Biochemist: The target is a bacterial nitroreductase family deazaflavin-dependent oxidoreductase.

Target sequence: MSDESAAAIRQERDWTTHHREMYLRSGGTAGHVMDIRDVGGHRFTTHCLIRVKGRKSGRTQIVPLIYGSIGGEIVIVASRAGADQHPEWYLNIRAGDHVDVQVATQAFRASWREPEGEERHRIWDYMARVFPPYLNYQKATTRHIPVVMLTPGESIDVFTEADLQS

Starting minibinder: MKKEIRERNKKELDRLLDELIEQFPEGSPGRLRFEALFFDVYNEFGYAGEDDEEVNRQIGAKIARIRRLLRRERRRRRRRRR

Computed backbone of the complex, before any changes:
């Protein structure tokens, strides 16, 4: 791996870690809207936090994700930047009964579903307008990148950094 | 023609976002309330298809409403600080 490639990977991990910290420490008053034009996104891009239990470790995973909103459902995409393997959070969602989601200063226990067929196609097109690089990610893999819809249910407390210790 | 309306809407929306950022600290209640309005417009702007003249007119109306609300809040905040 080149020195430039290693630095880029570290920078992306550092950015994501910082973003999660900002979101958690503020209780969601910061981190919800990010300017991500430098990676091909838009100036105004909304992000949620999801919280799931690791299917193997049992430990809490909290991940910041770009989301869209359609008819009261929250849309997230398991792109993993076009990698051939699904992201761990997606596998953790599928292994459990529920997923928790935080949108800005509100958090919910959510149910989830994976749209298929024509519905998935429409939602994918919408998410590709939310974050255009998804089109390139799909070209980079033969994996059919999942789209996940979250339906907020019961309100819960916003996520905290203490959650990461369990 | 449709492209011009959409580009004008985009420029105005971006300009109003600058005004929001300038007037309201990140995380403030005002900032959060206006961000919800901006999200609604950005969401519709990005998702409703570029060539629909009626949708683009409706987007323009929502932008004008945000502009009015931001200007009203700016005046109200200046008066209250006195």
């Amino acid at each position: 791996m080149s020195d430039e490639s290693a630095a880029a990977i570290r920078q992306e991990r550092d950015w994501t870690t910082h973003h999660r910290e900002m979101y958690l420490r503020s209780g969601g008053t910061a981190g919800h809207v990010m300017d991500i034009r430098d990676v091909g996104g838009h100036r105004f891009t909304t992000h949620c936090l999801i919280r799931v239990k690791g299917r193997k470790s049992g430990r809490t995973q909290i991940v910041p994700l770009i989301y869209g909103s359609i008819g009261g459902e929250i849309v997230i995409v398991a792109s993993r930047a076009g990698a051939d393997q699904h992201p761990e959070w997606y596998l953790n969602i599928r292994a459990g009964d529920h997923v928790d989601v935080q949108v800005a200063t509100q958090a919910f226990r959510a149910s989830w579903r994976e749209p298929e067929g024509e519905e998935r196609h429409r939602i994918w097109d919408y998410m590709a307008r939310v974050f255009p690089p998804y089109l390139n990610y799909q070209k980079a893999t033969t994996r059919h990148i999942p789209v996940v819809m979250l339906t907020p249910g019961e309100s819960i407390d916003v996520f905290t950094e203490a959650d990461l210790q369990s | 023609m449709k492209k011009e309306i959409r580009e004008r809407n985009k420029k105005e929306l971006d300009r109003l976002l600058d005004e929001l950022i300038e007037q309201f600290p990140e995380g403030s209640p005002g900032r959060l309330r206006f961000e919800a309005l901006f999200f609604d417009v950005y969401n519709e702007f990005g998702y409703a298809g570029e060539d629909d003249e009626e949708v683009n007119r409706q987007i323009g109306a929502k932008i004008a409403r945000i502009r009015r609300l931001l200007r009203r809040e700016r005046r109200r905040r200046r008066r209250r600080r006195r």

Structural biologist: All structures and binding effects here are computed predictions, not laboratory measurements.

Biochemist: The first step is F to W at position 38, in the binder's second helix, where F38 rests against target F44. Would you expect it to loosen the binder's hold?

Structural biologist: Yes, the predicted hold loosens greatly, and no reliable bound arrangement emerges. The larger indole may not fit where the phenyl ring does. The starting design remains our template, the best so far.

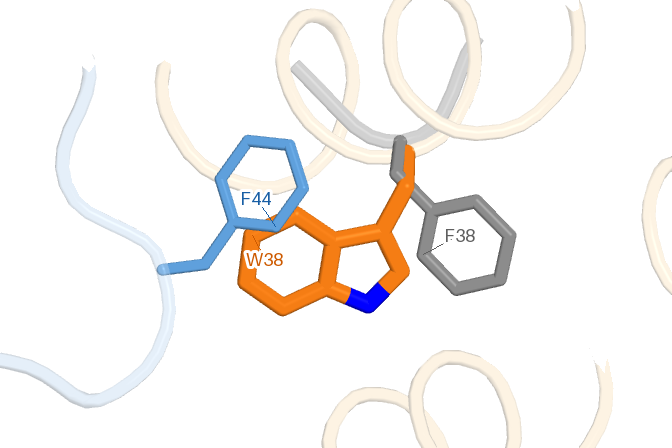
F to W at position 38 near target F44, overlaid on the earlier pose, with the old side chain gray, the new orange and target residues blue. The close-ups each come from a single predicted structure, whose polar contacts are dashed; some don't hold up in repeat predictions, and the text doesn't count them.

Biochemist: In the same helix, L32 touches target T29. Estimate whether L to F at position 32 improves, impairs or maintains binding.

Structural biologist: It likely impairs it. The binder's placement becomes uncertain, perhaps because a rigid ring suits this target loop less well than leucine. L32 stays.

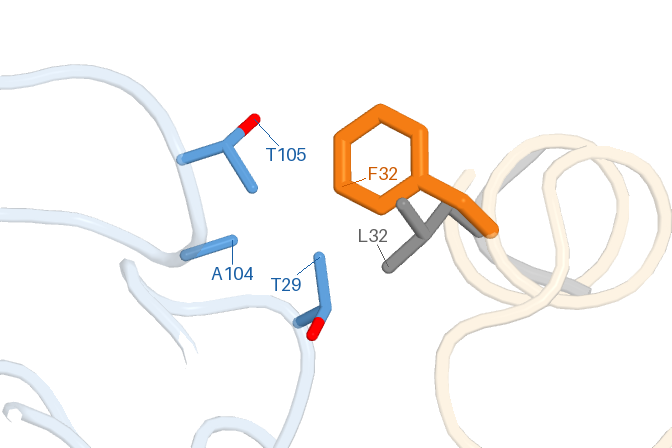
L to F at position 32, with target T29, A104 and T105.

Biochemist: Binder Y42 also lies against target F44. Does Y to H at position 42 reduce binding?

Structural biologist: Yes, predicted binding drops sharply, with no dependable pose. A smaller, more polar ring is probably a poor partner for F44, so Y42 stays.

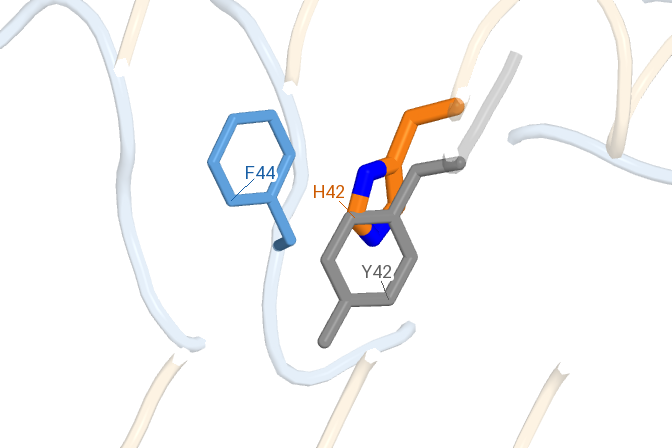
Y to H at position 42, with target F44.

Biochemist: Would Y to F at position 42, at that same contact, make the binder better?

Structural biologist: Probably, yes. F42 still meets target F44, and binder D14 gains a salt bridge to target R43. Taken with the histidine result, this suggests the site prefers a nonpolar ring and has no need for the hydroxyl. F42 enters the template.

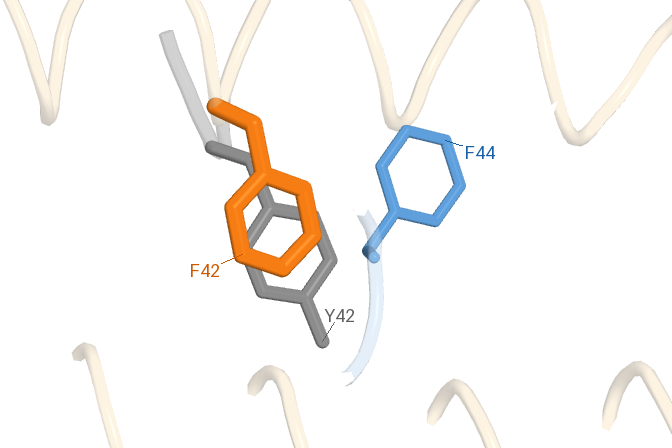
Y to F at position 42, with target F44.

Biochemist: Further along that helix, Y47 contacts target I70 and Y126. Is Y to A at position 47 neutral for binding?

Structural biologist: No, it is predicted to be highly detrimental, and the complex has no convincing arrangement. A methyl group presumably cannot replace the ring's broad contact. We keep Y47.

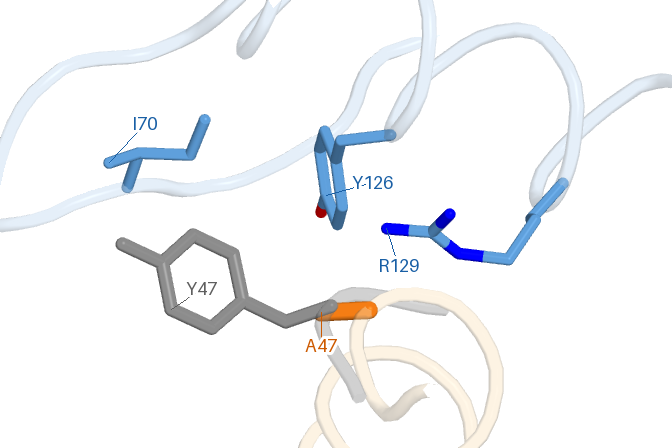
Y to A at position 47, overlaid on the earlier pose, with target I70, Y126 and R129.

Biochemist: Neighboring G46 makes a backbone hydrogen bond to target R129. Should G to W at position 46 bind worse than the template?

Structural biologist: Yes, the prediction is worse. W46 keeps that bond and reaches target H42, Y126 and R129, but binder D14 loses its salt bridge to R43, and binder E35 loses contact with V33. The bulky ring may shift the binder, so that new contacts come at a cost elsewhere. G46 stays.

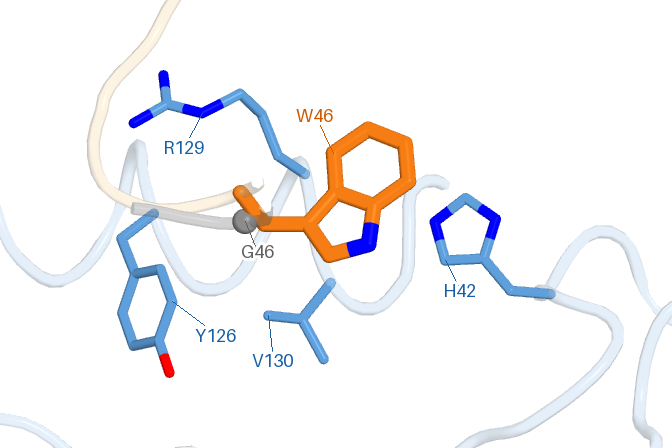
G to W at position 46, with target H42, Y126, R129 and V130.

Biochemist: In the first helix, D14 holds target R43 through a salt bridge and a backbone hydrogen bond. Would you expect D to M at position 14 to loosen the hold?

Structural biologist: Yes, the modelled hold is much looser, with no trustworthy pose. Methionine is longer and uncharged, and probably suits this polar spot beside an arginine poorly. We retain D14.

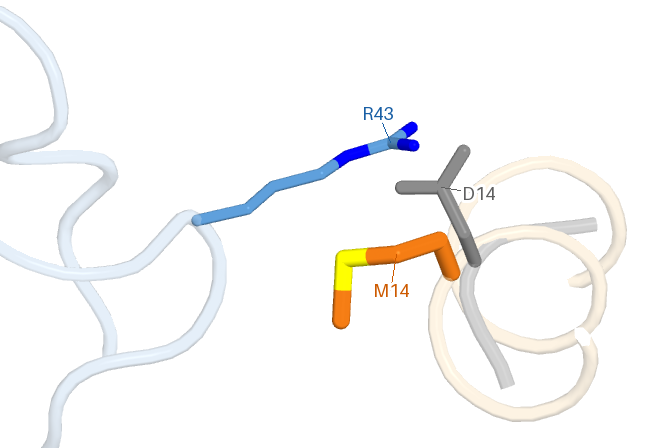
D to M at position 14, overlaid on the earlier pose, with target R43.

Biochemist: E35, in the second helix, leans on target V33 and F44. What is your estimate for E to I at position 35?

Structural biologist: It likely impairs binding severely, leaving the pose unresolved. Although both partners are hydrophobic, isoleucine branches near the backbone and may fit less well than glutamate's flexible stem. E35 stays.

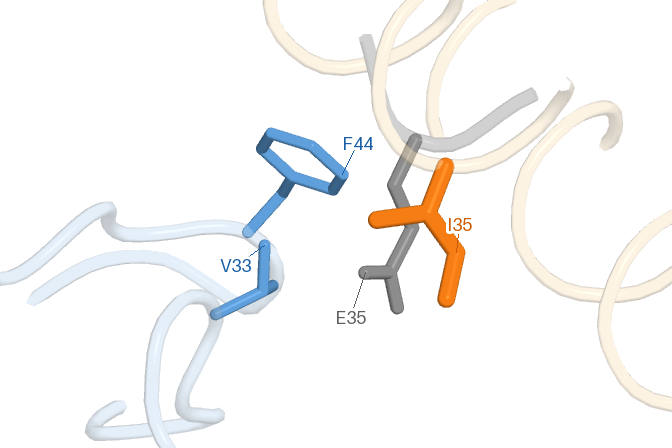
E to I at position 35, overlaid on the earlier pose, with target V33 and F44.

Biochemist: A turn later, F39 touches target F44, T46, Y67 and S69. Does F to Q at position 39 reduce binding?

Structural biologist: No, it increases predicted binding. Q39 keeps the contacts with F44 and T46, gives up S69 and hydrogen bonds to Y67. This partly polar patch may accommodate a slimmer side chain more comfortably. Q39 joins the template.

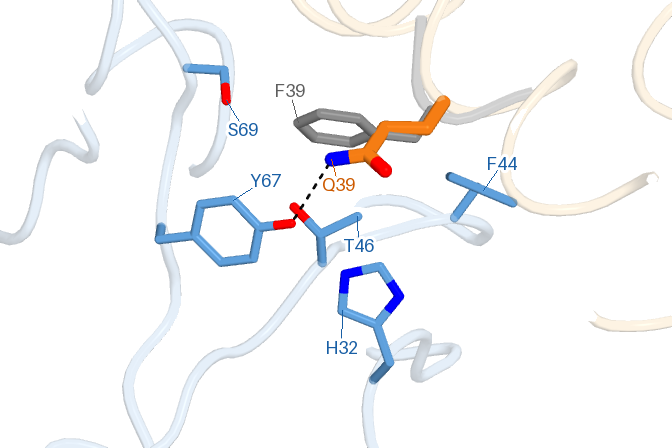
F to Q at position 39, with target H32, F44, T46, Y67 and S69.

Biochemist: With Q39 in place, E35 still touches target V33 and F44. Would E to I at position 35 make this template better?

Structural biologist: Probably not; it looks far worse, again without a credible pose. The same result on both templates suggests that the trouble lies with the substitution itself. We keep E35.

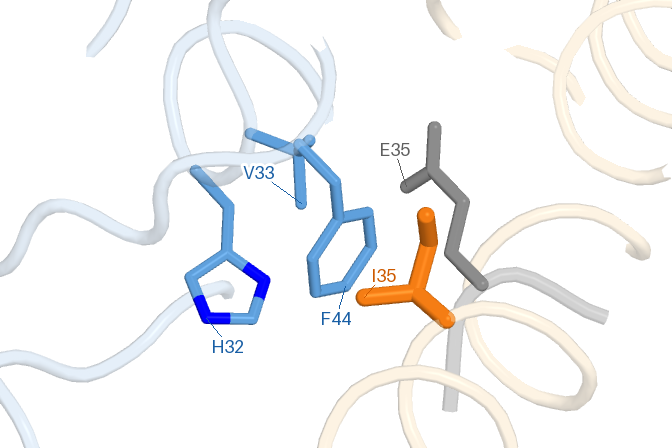
E to I at position 35, with target H32, V33 and F44.

Biochemist: Binder G46 now has no consistent contact with the target. Is G to L at position 46 neutral?

Structural biologist: No, it is predicted to be beneficial. L46 nestles against target R129 and V130, and both it and binder Y47 gain backbone hydrogen bonds to R129. Leucine may fill the space without tryptophan's bulk, though the two are tested on different templates. D14 loses its salt bridge here too, so that loss alone cannot explain the tryptophan result. L46 is carried forward.

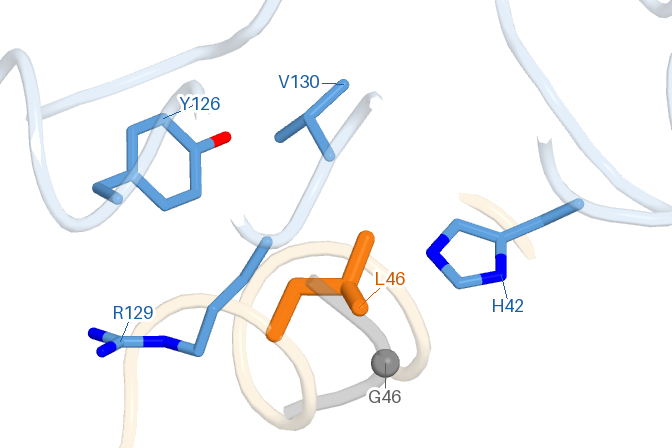
G to L at position 46, with the old binder overlaid on the new pose and target H42, Y126, R129 and V130 drawn.

Biochemist: Back in the first helix, I21 only grazes target R43. Should I to E at position 21 bind worse than the template?

Structural biologist: No, it should bind about the same. E21 forms a salt bridge with R43, but an exposed charge pair may gain little over contact with water. I21 stays.

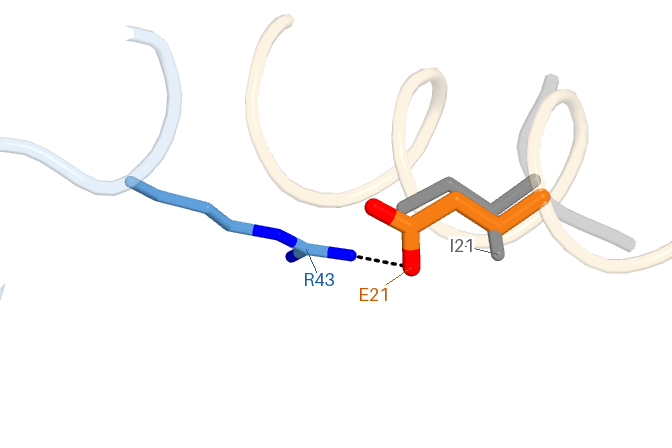
I to E at position 21, with target R43.

Biochemist: Binder Q39 touches target F44 and T46 and hydrogen bonds to Y67. Would you expect Q to V at position 39 to loosen the hold?

Structural biologist: No, the predicted hold is essentially unchanged. V39 keeps both packing contacts without the hydrogen bond, so glutamine's advantage over phenylalanine may owe more to size than to that bond. Q39 remains.

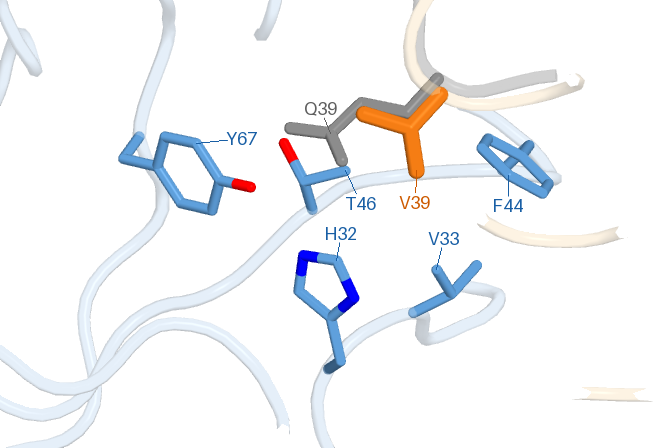
Q to V at position 39, with target H32, V33, F44, T46 and Y67.

Biochemist: G49 sits in a binder loop, with no persistent target contact. Estimate the effect of G to A at position 49.

Structural biologist: It likely improves binding. A49 makes no lasting contact either, so contacts do not explain the gain. Alanine might restrict the loop's flexibility. A49 goes into the template.

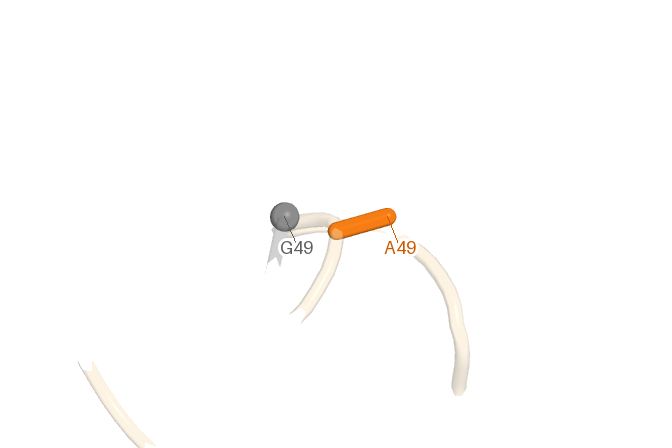
G to A at position 49, with no target residue near enough to draw.

Biochemist: Q39 still meets target F44, T46 and Y67. Does Q to N at position 39 reduce binding?

Structural biologist: No, predicted binding holds about level. N39 keeps the F44 contact and the Y67 hydrogen bond but loses T46, while binder D14 loses its backbone hydrogen bond to R43. The site seems to tolerate several side chains smaller than phenylalanine. We keep Q39.

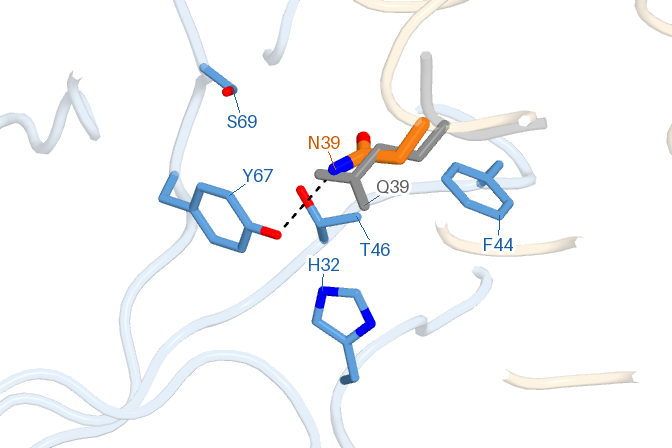
Q to N at position 39, with target H32, F44, T46, Y67 and S69.

Biochemist: Which design is best overall?

Structural biologist: The one combining Y to F at position 42, F to Q at position 39, G to L at position 46 and G to A at position 49. It is predicted to bind far better than the start, with a confidently modelled interface.

Final sequence: MKKEIRERNKKELDRLLDELIEQFPEGSPGRLRFEALFQDVFNEFLYAAEDDEEVNRQIGAKIARIRRLLRRERRRRRRRRR

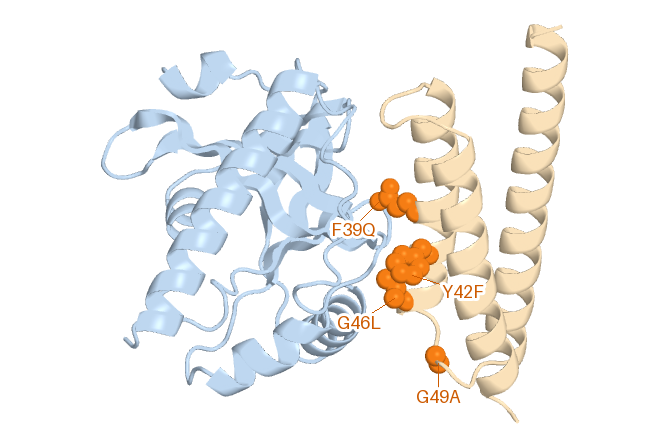
The final complex, with the target pale blue, the binder pale orange and side chains that differ from the start as orange spheres.

Biochemist: What does this target want from a binder?

Structural biologist: The predictions favor surrounding target F44 with binder L17, E35, F38, Q39 and F42. Phenyl rings suit positions 38 and 42, flexible glutamate suits 35, and glutamine, valine or asparagine serves at 39. Beside target R43, the binder has two aspartates: D14 for a backbone hydrogen bond and D18 for a salt bridge.

Along the target's helix, the predictions favor leucine at binder position 46 against R129 and V130, and tyrosine at 47 against Y126, which also hydrogen bonds to binder N43. They also prefer leucine at 32, beside target T29, and alanine in the loop at 49.

They argue against tryptophan at binder positions 38 or 46, phenylalanine at 32 or 39, histidine at 42, methionine at 14, isoleucine at 35 and alanine at 47. Fit appears to matter more than simply adding bulk or another salt bridge.